# An antibody Fv against lysozyme g

The starting Fv sat with CDR-H3 reaching among the charged side chains of lysozyme g. Its acidic CDR-H2 faced target lysines, while CDR-L1 lay against a more hydrophobic patch. All structures and binding effects described here were computed, not measured.

Target: MGYGDITQVETSGASSKTSRQDKLEYDGVRASHTMAQTDAGRMEKYKSFINNVAKKHVVDPAVIAAIISRESRAGNVIFNTTPPGWGDNYNGFGLMQVDKRYHEPRGAWNSEEHIDQATGILVNFIQLIQKKFPSWSTEQQLKGGIAAYNTGDGRVESYESVDSRTTGKDYSNDVVARAQWYKKTGFRGIPLGQPKCSALNNK

Starting design: VH: EVQLVESGGGLVQPGGSLRLSCAASGFSISDYEMHWVRQAPGKGLEWVASIDDDGDYTYYADSVKGRFTISADTSKNTAYLQMNSLRAEDTAVYYCAREEKGSKPNDYFDYWGQGTLVTVSS VL: DIQMTQSPSSLSASVGDRVTITCRASQSLYSTIAWYQQKPGKAPKLLIYSTSNLASGVPSRFSGSRSGTDFTLTISSLQPEDFATYYCQQFPDGSYTFGQGTKVEIK

Predicted starting complex, target first:
């Protein structure tokens, strides 16, 4: 039993605030797809961890990948911190930015154990949203759970305003759009004019 | 130095209106959520209203919904509370407070003004 | 539902005493508590954020902790300037909610 079909979740994609991080001249679903694509090469090294954790939690691996892209750019913005893996003014830990104010971080910042902990947190939020809004569709509850991963279930107050309190006011919309791109492409990176860094083949 | 200075309080009759101002200095309100919290004489604290850093979203306690409107003018670095259809139970000291806007939400108010008294009485 | 119960409503203590104040919050996977100090005629001042973190400039005699849904503010050795009213605060669902306050008085 999964948590709905990510391809059927409504999304407006990234806000202009979020797209400016990559200096894109556009926002929306296109911007989310561009940022997901930009992160795809780095994402390849985590593909087996993501698939294992997704199987364990019965969550679409594309959702996990999208959160990793949104939270840490697949590690790109946290690998060179001191110590590595900490972002967000020392409040967020690891690829999926587990909030240390609420959780004791487990495992290395780029490990399967970290991804497993963060995905368990996501699943708990999805289940809280299912309980809070039993009249929402399964897909709406999935989107609400994604929003709650960023802002907490208490700040998800209606479907119309699902992202009103999230970072950038676009968190669930952006993550859903990135997830739809990853689901379509299977985490494969963009070919980089034949680079040897194996954007397509990180096993 | 961070400062929040409330003004606009006073005596008003039931059914009347009043507009409170919260002038901020030492920071830009466009980087923060701004809040109004009130305290009736001899009573505890009650959250009233919030406006996000962009001004896109406003939130209200059920006790004031439909009667009060929070707004902000970033060019004046000032938040406002328009209070209509005032009732005796709205009598309180009204504090302005800020909440830092981070990449993860905070749940606390790090700076408060000194408050302005609103008295609703005939 | 989303009410905070703060206890005691008042207490009397002497300088040097250890003081504890408890706030029972709504059950939530991600609940945290802030604590505020308010002296007569003054605005509240943040003491503790995110359950256990001291705000800037707050003396180390203040601490916050959690056990399940019970949150505790502790003053390890009460000082004359600590006689005040203390409030807990949470964001449980859609609104900011305060405890009713605890007045700490000179014995």
């Amino acid at each position: 039993m999964g948590y709905g079909d990510i391809t059927q979740v409504e999304t407006s994609g990234a806000s202009s605030k979020t797209s400016r991080q990559d200096k894109l001249e556009y926002d929306g679903v296109r911007a989310s797809h561009t940022m997901a694509q930009t992160d795809a090469g780095r994402m390849e090294k985590y593909k087996s961890f993501i698939n294992n954790v997704a199987k364990k939690h019965v969550v679409d691996p594309a959702v996990i990948a999208a959160i990793i892209s949104r939270e840490s750019r697949a590690g790109n913005v946290i690998f060179n911190t001191t110590p590595p893996g900490w972002g967000d003014n020392y409040n967020g830990f690891g690829l999926m930015q587990v909030d240390k104010r609420y959780h004791e971080p487990r495992g290395a910042w780029n490990s399967e154990e970290h991804i497993d902990q963060a995905t368990g947190i996501l699943v708990n939020f999805i289940q809280l949203i299912q309980k809070k809004f039993p009249s929402w569709s399964t897909e709406q509850q999935l989107k609400g759970g994604i929003a709650a991963y960023n802002t907490g279930d208490g700040r998800v107050e209606s479907y119309e305003s699902v992202d009103s309190r999230t970072t950038g006011k676009d968190y669930s919309n952006d993550v859903v759009a990135r997830a739809q791109w990853y689901k379509k492409t299977g985490f494969r990176g963009i070919p980089l004019g034949q680079p040897k860094c194996s954007a397509l083949n990180n096993k | 130095e961070v400062q929040l200075v409330e003004s606009g309080g006073g005596l008003v009759q039931p059914g009347g209106s009043l507009r409170l101002s919260c002038a901020a200095s030492g920071f830009s309100i466009s980087d923060y959520e701004m809040h109004w919290v009130r305290q009736a004489p001899g009573k505890g604290l009650e959250w009233v209203a919030s406006i996000d850093d962009d001004g896109d979203y406003t939130y209200y306690a059920d006790s004031v919904k439909g009667r009060f409107t929070i707004s902000a003018d970033t060019s004046k670095n000032t938040a406002y509370l328009q209070m209509n259809s005032l009732r005796a139970e709205d009598t309180a000291v009204y504090y302005c407070a800020r909440e830092e806007k981070g990449s993860k939400p905070n749940d606390y108010f790090d700076y408060w003004g000194q408050g302005t008294l609103v008295t609703v009485s005939s | 539902d989303i009410q905070m119960t703060q206890s005691p409503s008042s207490l009397s203590a002497s300088v040097g005493d250890r003081v504890t104040i408890t706030c029972r919050a709504s059950q939530s996977l991600y609940s945290t508590i802030a604590w505020y100090q308010q002296k007569p005629g003054k605005a509240p001042k943040l003491l503790i954020y995110s359950t256990s973190n001291l705000a800037s400039g707050v003396p180390s005699r203040f601490s916050g902790s959690r056990s399940g849904t019970d949150f505790t503010l502790t003053i390890s050795s009460l000082q004359p300037e600590d006689f005040a009213t203390y409030y807990c605060q949470q964001f449980p669902d859609g609104s900011y909610t305060f405890g009713q306050g605890t007045k700490v008085e000179i014995k």

Numbering is sequential along each chain. H: and L: mark the binder's heavy and light chains, and unprefixed residues belong to the target. Each candidate was compared with the template, the best design so far.

## CDR-H2 and the light-chain rim

The first candidate combined Y to H at position H:57, S to N at L:28 and S to T at L:31. The tyrosine had packed against S164 and K169, while the serines grazed D153 and Y102, respectively. The result was a large predicted loss. No reliable pose emerged, leaving the cause open.

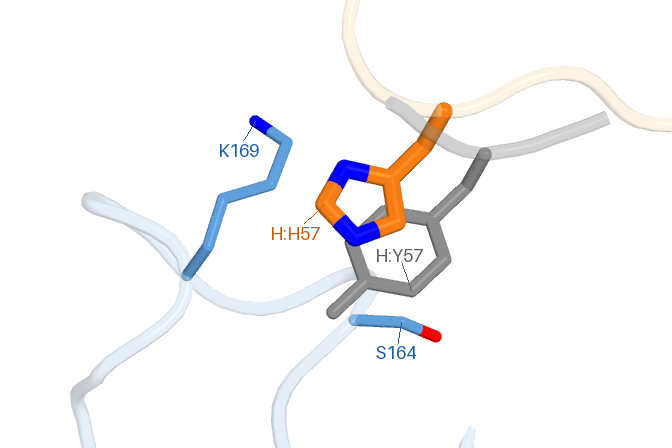
Y to H at H:57 near S164 and K169, with the old side chain gray, the new one orange and target residues blue. Here and below, any dashes link polar atoms that lie close in one sampled model; a bond that most other predictions lack is treated as absent in the text.

Next came D to E at H:54, Y to R at H:59 and D to E at L:93. H:D54 had paired with K17 and K169, and L:D93 with K132; H:Y59 had hydrogen-bonded to S164 and leaned on R165. This candidate was far inferior by the score and could not be placed confidently. Arginine beside R165 may have been repelled.

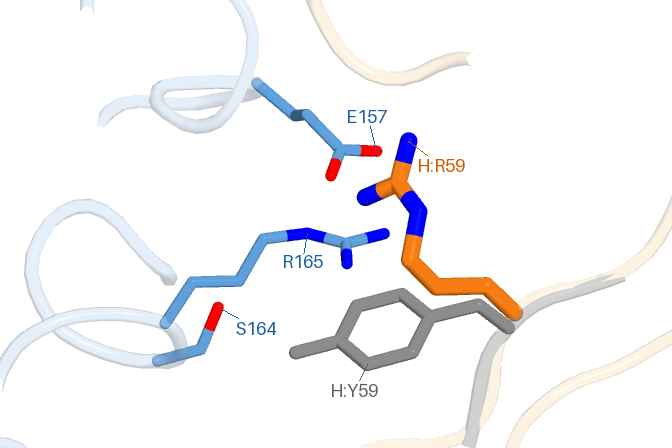
Y to R at H:59 near E157, S164 and R165, laid onto the template's pose.

## CDR-H3 and the loops around it

P to Q at H:105 accompanied S to T at the peripheral L:31. The proline had packed against T151 and R155, its backbone hydrogen-bonding to R101. The pair was predicted to be strongly deleterious. The pose became uncertain, perhaps because proline had braced the loop.

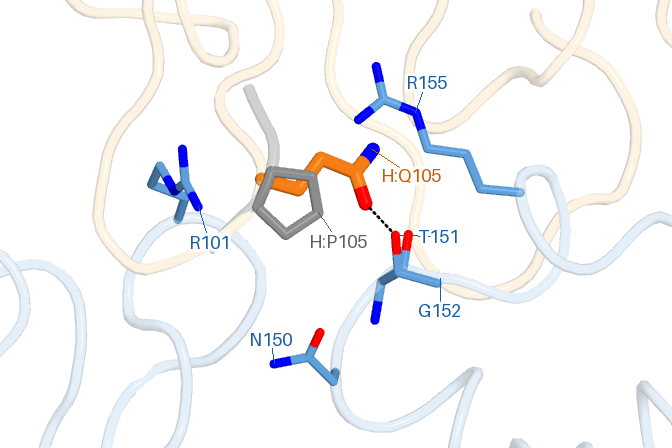
P to Q at H:105 among R101, T151 and R155.

P to Q at H:105 recurred with Y to N at L:30, which had rested on Y102 and F125, and S to Y at L:50, which had touched R101. By the model, this candidate was much less likely to bind. Again no pose was convincing, and the shared glutamine became a suspect.

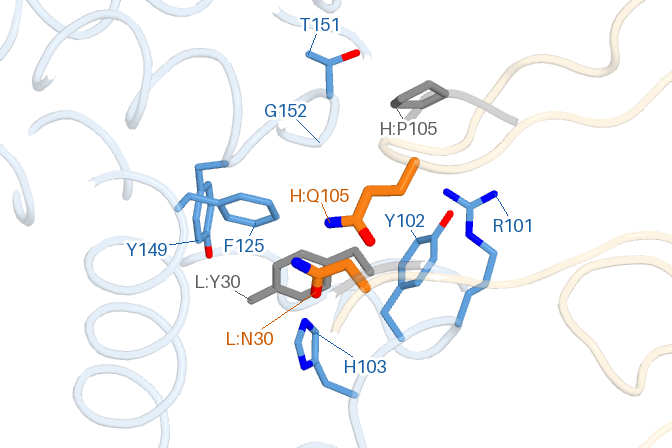
P to Q at H:105 and Y to N at L:30 near R101, Y102, F125 and T151, laid onto the template's pose.

Y to Q at H:59, L to I at L:29 and S to R at L:50 replaced residues contacting S164 and R165, L128, and R101, respectively. A large predicted loss followed, with no dependable pose. Positive charge beside R101 was one plausible cause.

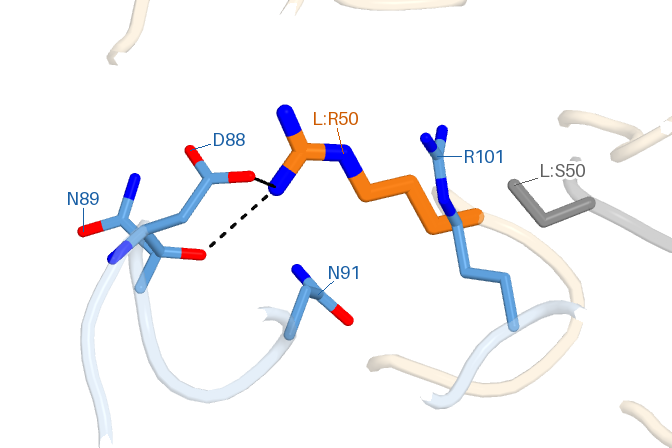
S to R at L:50 near D88, N89 and R101.

Y to K at H:57 and S to G at L:50 changed the ring against S164 and K169 and the serine against R101. The candidate was far inferior by the score. Its placement was unresolved, although lysine would seem a poor neighbour for K169.

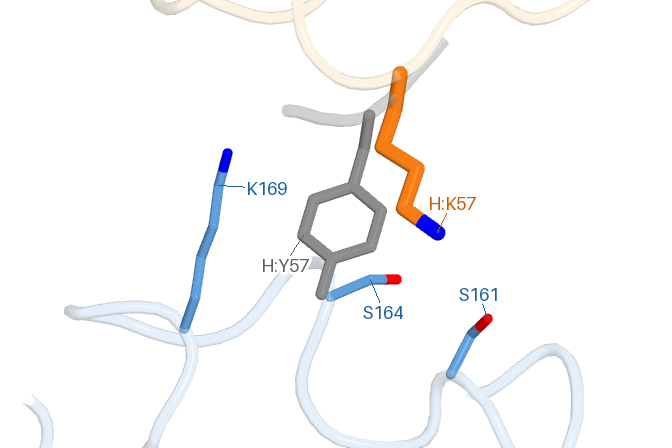
Y to K at H:57 near S164 and K169.

Another candidate joined D to Q at H:54, Y to T at H:57 and D to Q at H:107. The aspartates had formed salt bridges, H:D54 with K17 and K169 and H:D107 with R155, and the tyrosine had covered S164 and K169. These edits were predicted to be highly deleterious. No clear pose remained, possibly because neutral amides could not replace the charge pairing.

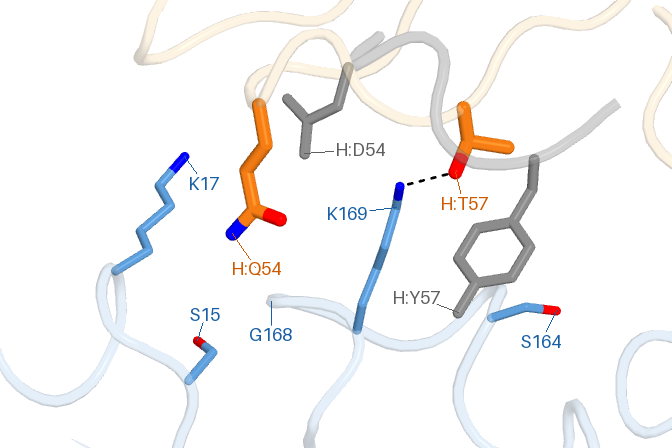
D to Q at H:54 and Y to T at H:57 near K17, S164 and K169.

P to A at H:105, S to A at L:50 and D to Y at L:93 altered the proline against T151 and R155, the serine against R101 and the partner of K132. The model rated binding much less likely and settled on no pose. Losing either loop rigidity or the salt bridge could have contributed.

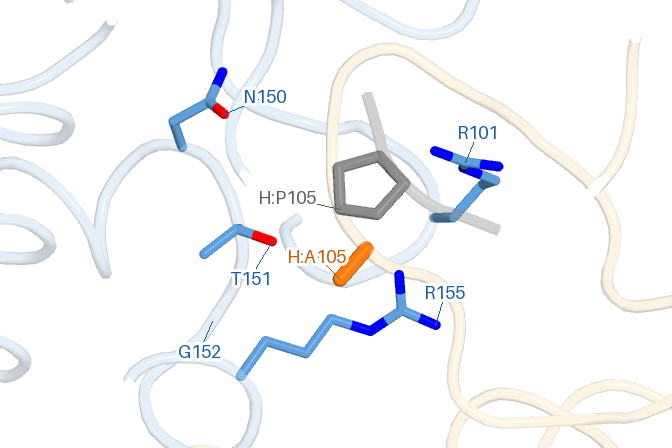
P to A at H:105 near R101, T151 and R155.

P to V at H:105, the residue contacting R101, T151 and R155, was paired with S to T at L:31, at the edge of Y102. This was a predicted loss. Valine kept T151 but lost the R101 hydrogen bond and R155 packing, while threonine still only brushed Y102. Valine fared better than glutamine had with the same partner edit, suggesting that a compact, nonpolar residue fitted better.

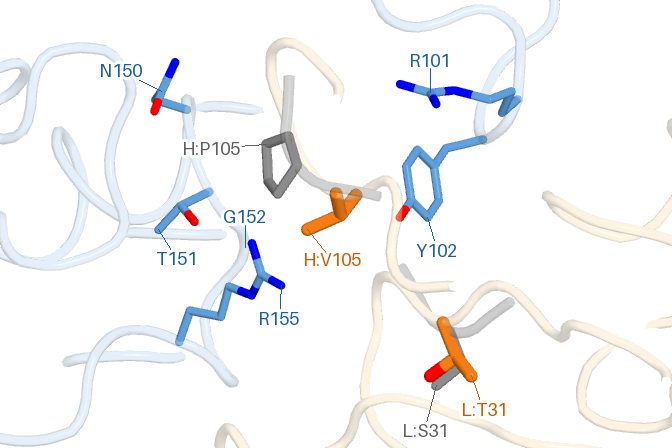
P to V at H:105 and S to T at L:31 near R101, Y102, T151 and R155.

## CDR-L1 and the heavy-chain loops

D to F at H:56, Y to I at H:57 and Y to F at L:30 came together. H:D56 had no lasting contact, H:Y57 had packed on S164 and K169, and L:Y30 on Y102 and F125. The candidate was far inferior by the score and lacked a trustworthy pose. Every replacement of H:Y57 had now fared poorly, though none was tested alone.

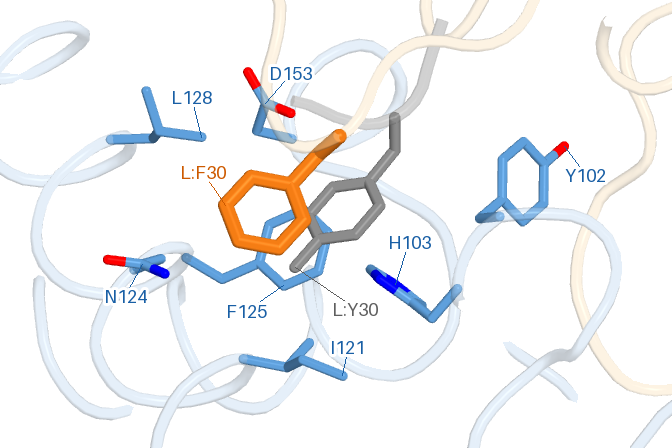
Y to F at L:30 near Y102, H103 and F125.

The next candidate carried K to R at H:104, L to F at L:29 and Y to W at L:30. The old residues had engaged E71, L128, and Y102 and F125, respectively. It was superior by the score, and all three edits entered the template.

H:R104 kept the E71 salt bridge, packed against D99 and N150, and hydrogen-bonded to the N150 backbone. L:F29 spread across H103, I121, N124, F125 and L128, while L:W30 added G152. Larger rings probably covered the patch better, and guanidinium offered more hydrogen-bond donors, but the contributions could not be separated.

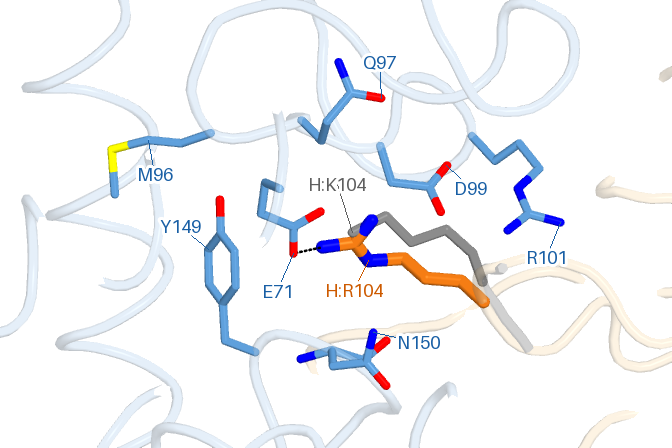
K to R at H:104 near E71, D99 and N150.

S to W at H:103 was combined with I to V at L:33, which had no stable target contact. The serine had packed against and hydrogen-bonded to D88, its backbone bonding to D88, N150 and T167. The outcome was a large predicted loss. Tryptophan gave up the side-chain hydrogen bond but kept the backbone bonds and packed on G87, D88 and Q97; valine made no steady contact. These contacts did not readily explain the loss.

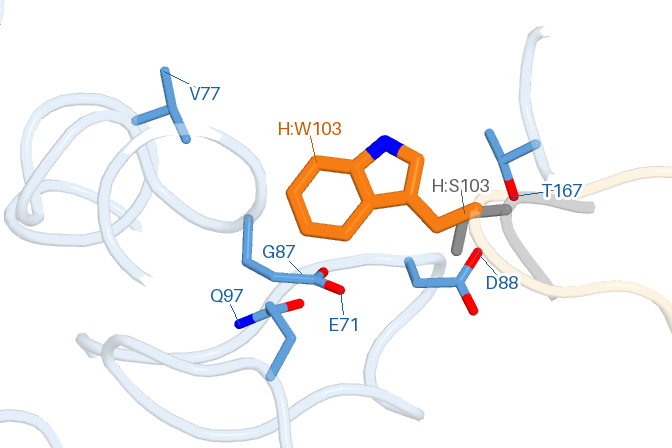
S to W at H:103 near G87, D88, Q97 and T167.

Y to N at H:59 and Y to E at L:96 removed the tyrosine contacting S164 and R165 and the one hydrogen-bonding to R155. By the model, binding became much less likely, and the pose was indeterminate. Glutamate might have complemented R155, but the rings may have mattered more.

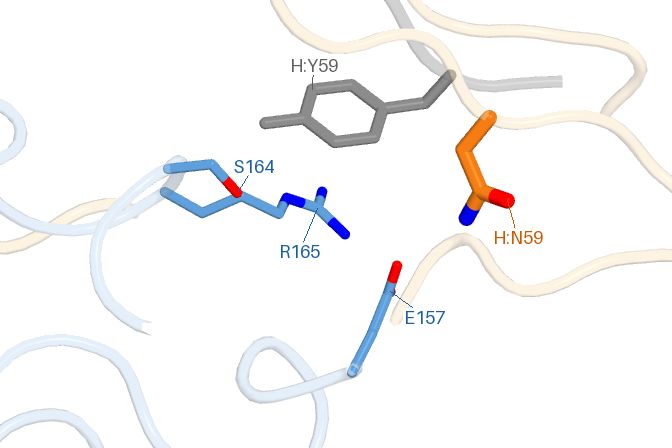
Y to N at H:59 near E157, S164 and R165.

S to H at H:103, beside D88, came with W to N at L:30, which had covered Y102, F125 and G152. The pair was predicted to be neutral, and the template stayed. Histidine hydrogen-bonded to E71, while asparagine kept Y102 and F125 but lost G152. The effects may have cancelled, or both may have been small.

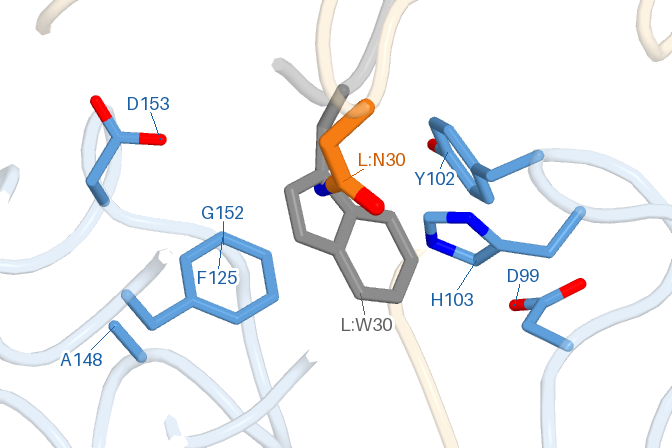
W to N at L:30 near Y102, F125 and G152.

S to W at H:103, against D88, returned with T to I at L:32, which had packed on R101 and Y102. This was predicted to be beneficial, and both edits were carried forward. Tryptophan lay against E71, D88 and Q97, and isoleucine kept threonine's partners, perhaps suiting their nonpolar surfaces better. H:R104 gained a salt bridge to D99, and H:D56 one to K169, while H:D53 lost its own. The earlier result with tryptophan suggested that the accompanying light-chain edit mattered.

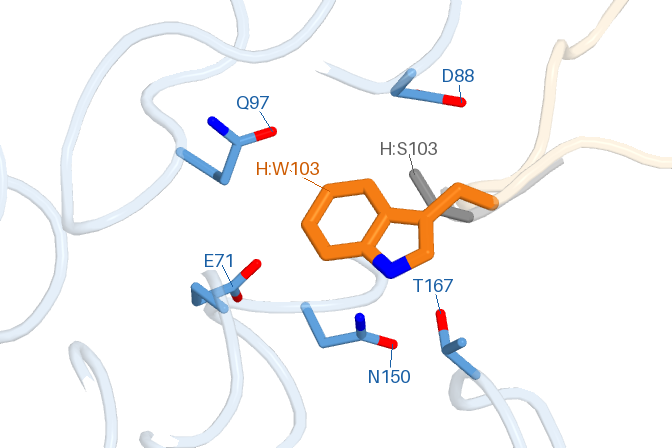
S to W at H:103 near E71, D88 and Q97.

I to T at L:32, against R101 and Y102, was tried with D to N at L:93, the salt-bridge partner of K132. The candidate was far inferior by the score. Threonine lost R101, asparagine made only a hydrogen bond to K132, and L:F29 lost H103 and F125. Either edit could have loosened the light chain's fit.

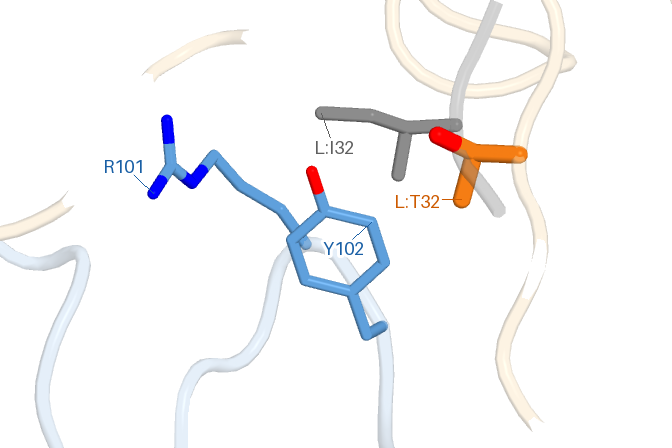
I to T at L:32 beside R101 and Y102.

## The whole interface

The best design carried H:W103, H:R104, L:F29, L:W30 and L:I32. It had a confidently predicted interface and was far superior to the start by the score.

Final design: VH: EVQLVESGGGLVQPGGSLRLSCAASGFSISDYEMHWVRQAPGKGLEWVASIDDDGDYTYYADSVKGRFTISADTSKNTAYLQMNSLRAEDTAVYYCAREEKGWRPNDYFDYWGQGTLVTVSS VL: DIQMTQSPSSLSASVGDRVTITCRASQSFWSIIAWYQQKPGKAPKLLIYSTSNLASGVPSRFSGSRSGTDFTLTISSLQPEDFATYYCQQFPDGSYTFGQGTKVEIK

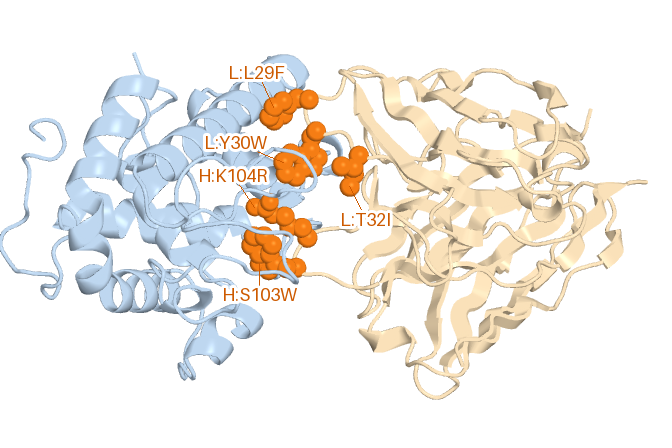
The final complex, with the target pale blue, the binder pale orange and side chains differing from the start as orange spheres.

The predictions favored arginine at H:104 against E71 and D99, and proline at H:105. They also favored a broad ring at L:29 over the I121, F125 and L128 patch, and isoleucine at L:32 against R101 and Y102. Tryptophan suited L:30 and H:103, although L:30 tolerated asparagine in one setting and H:W103 depended on context.

Around this core, the model preferred keeping aspartates in CDR-H2 facing K169, at H:107 facing R155 and at L:93 facing K132, along with tyrosines at H:57, H:59 and L:96 and serine at L:50. It disfavored candidates that removed those salt bridges or tyrosines, replaced the proline, or put positive charge beside R101, R165 or K169. Because edits always came in groups, each preference remains an inference.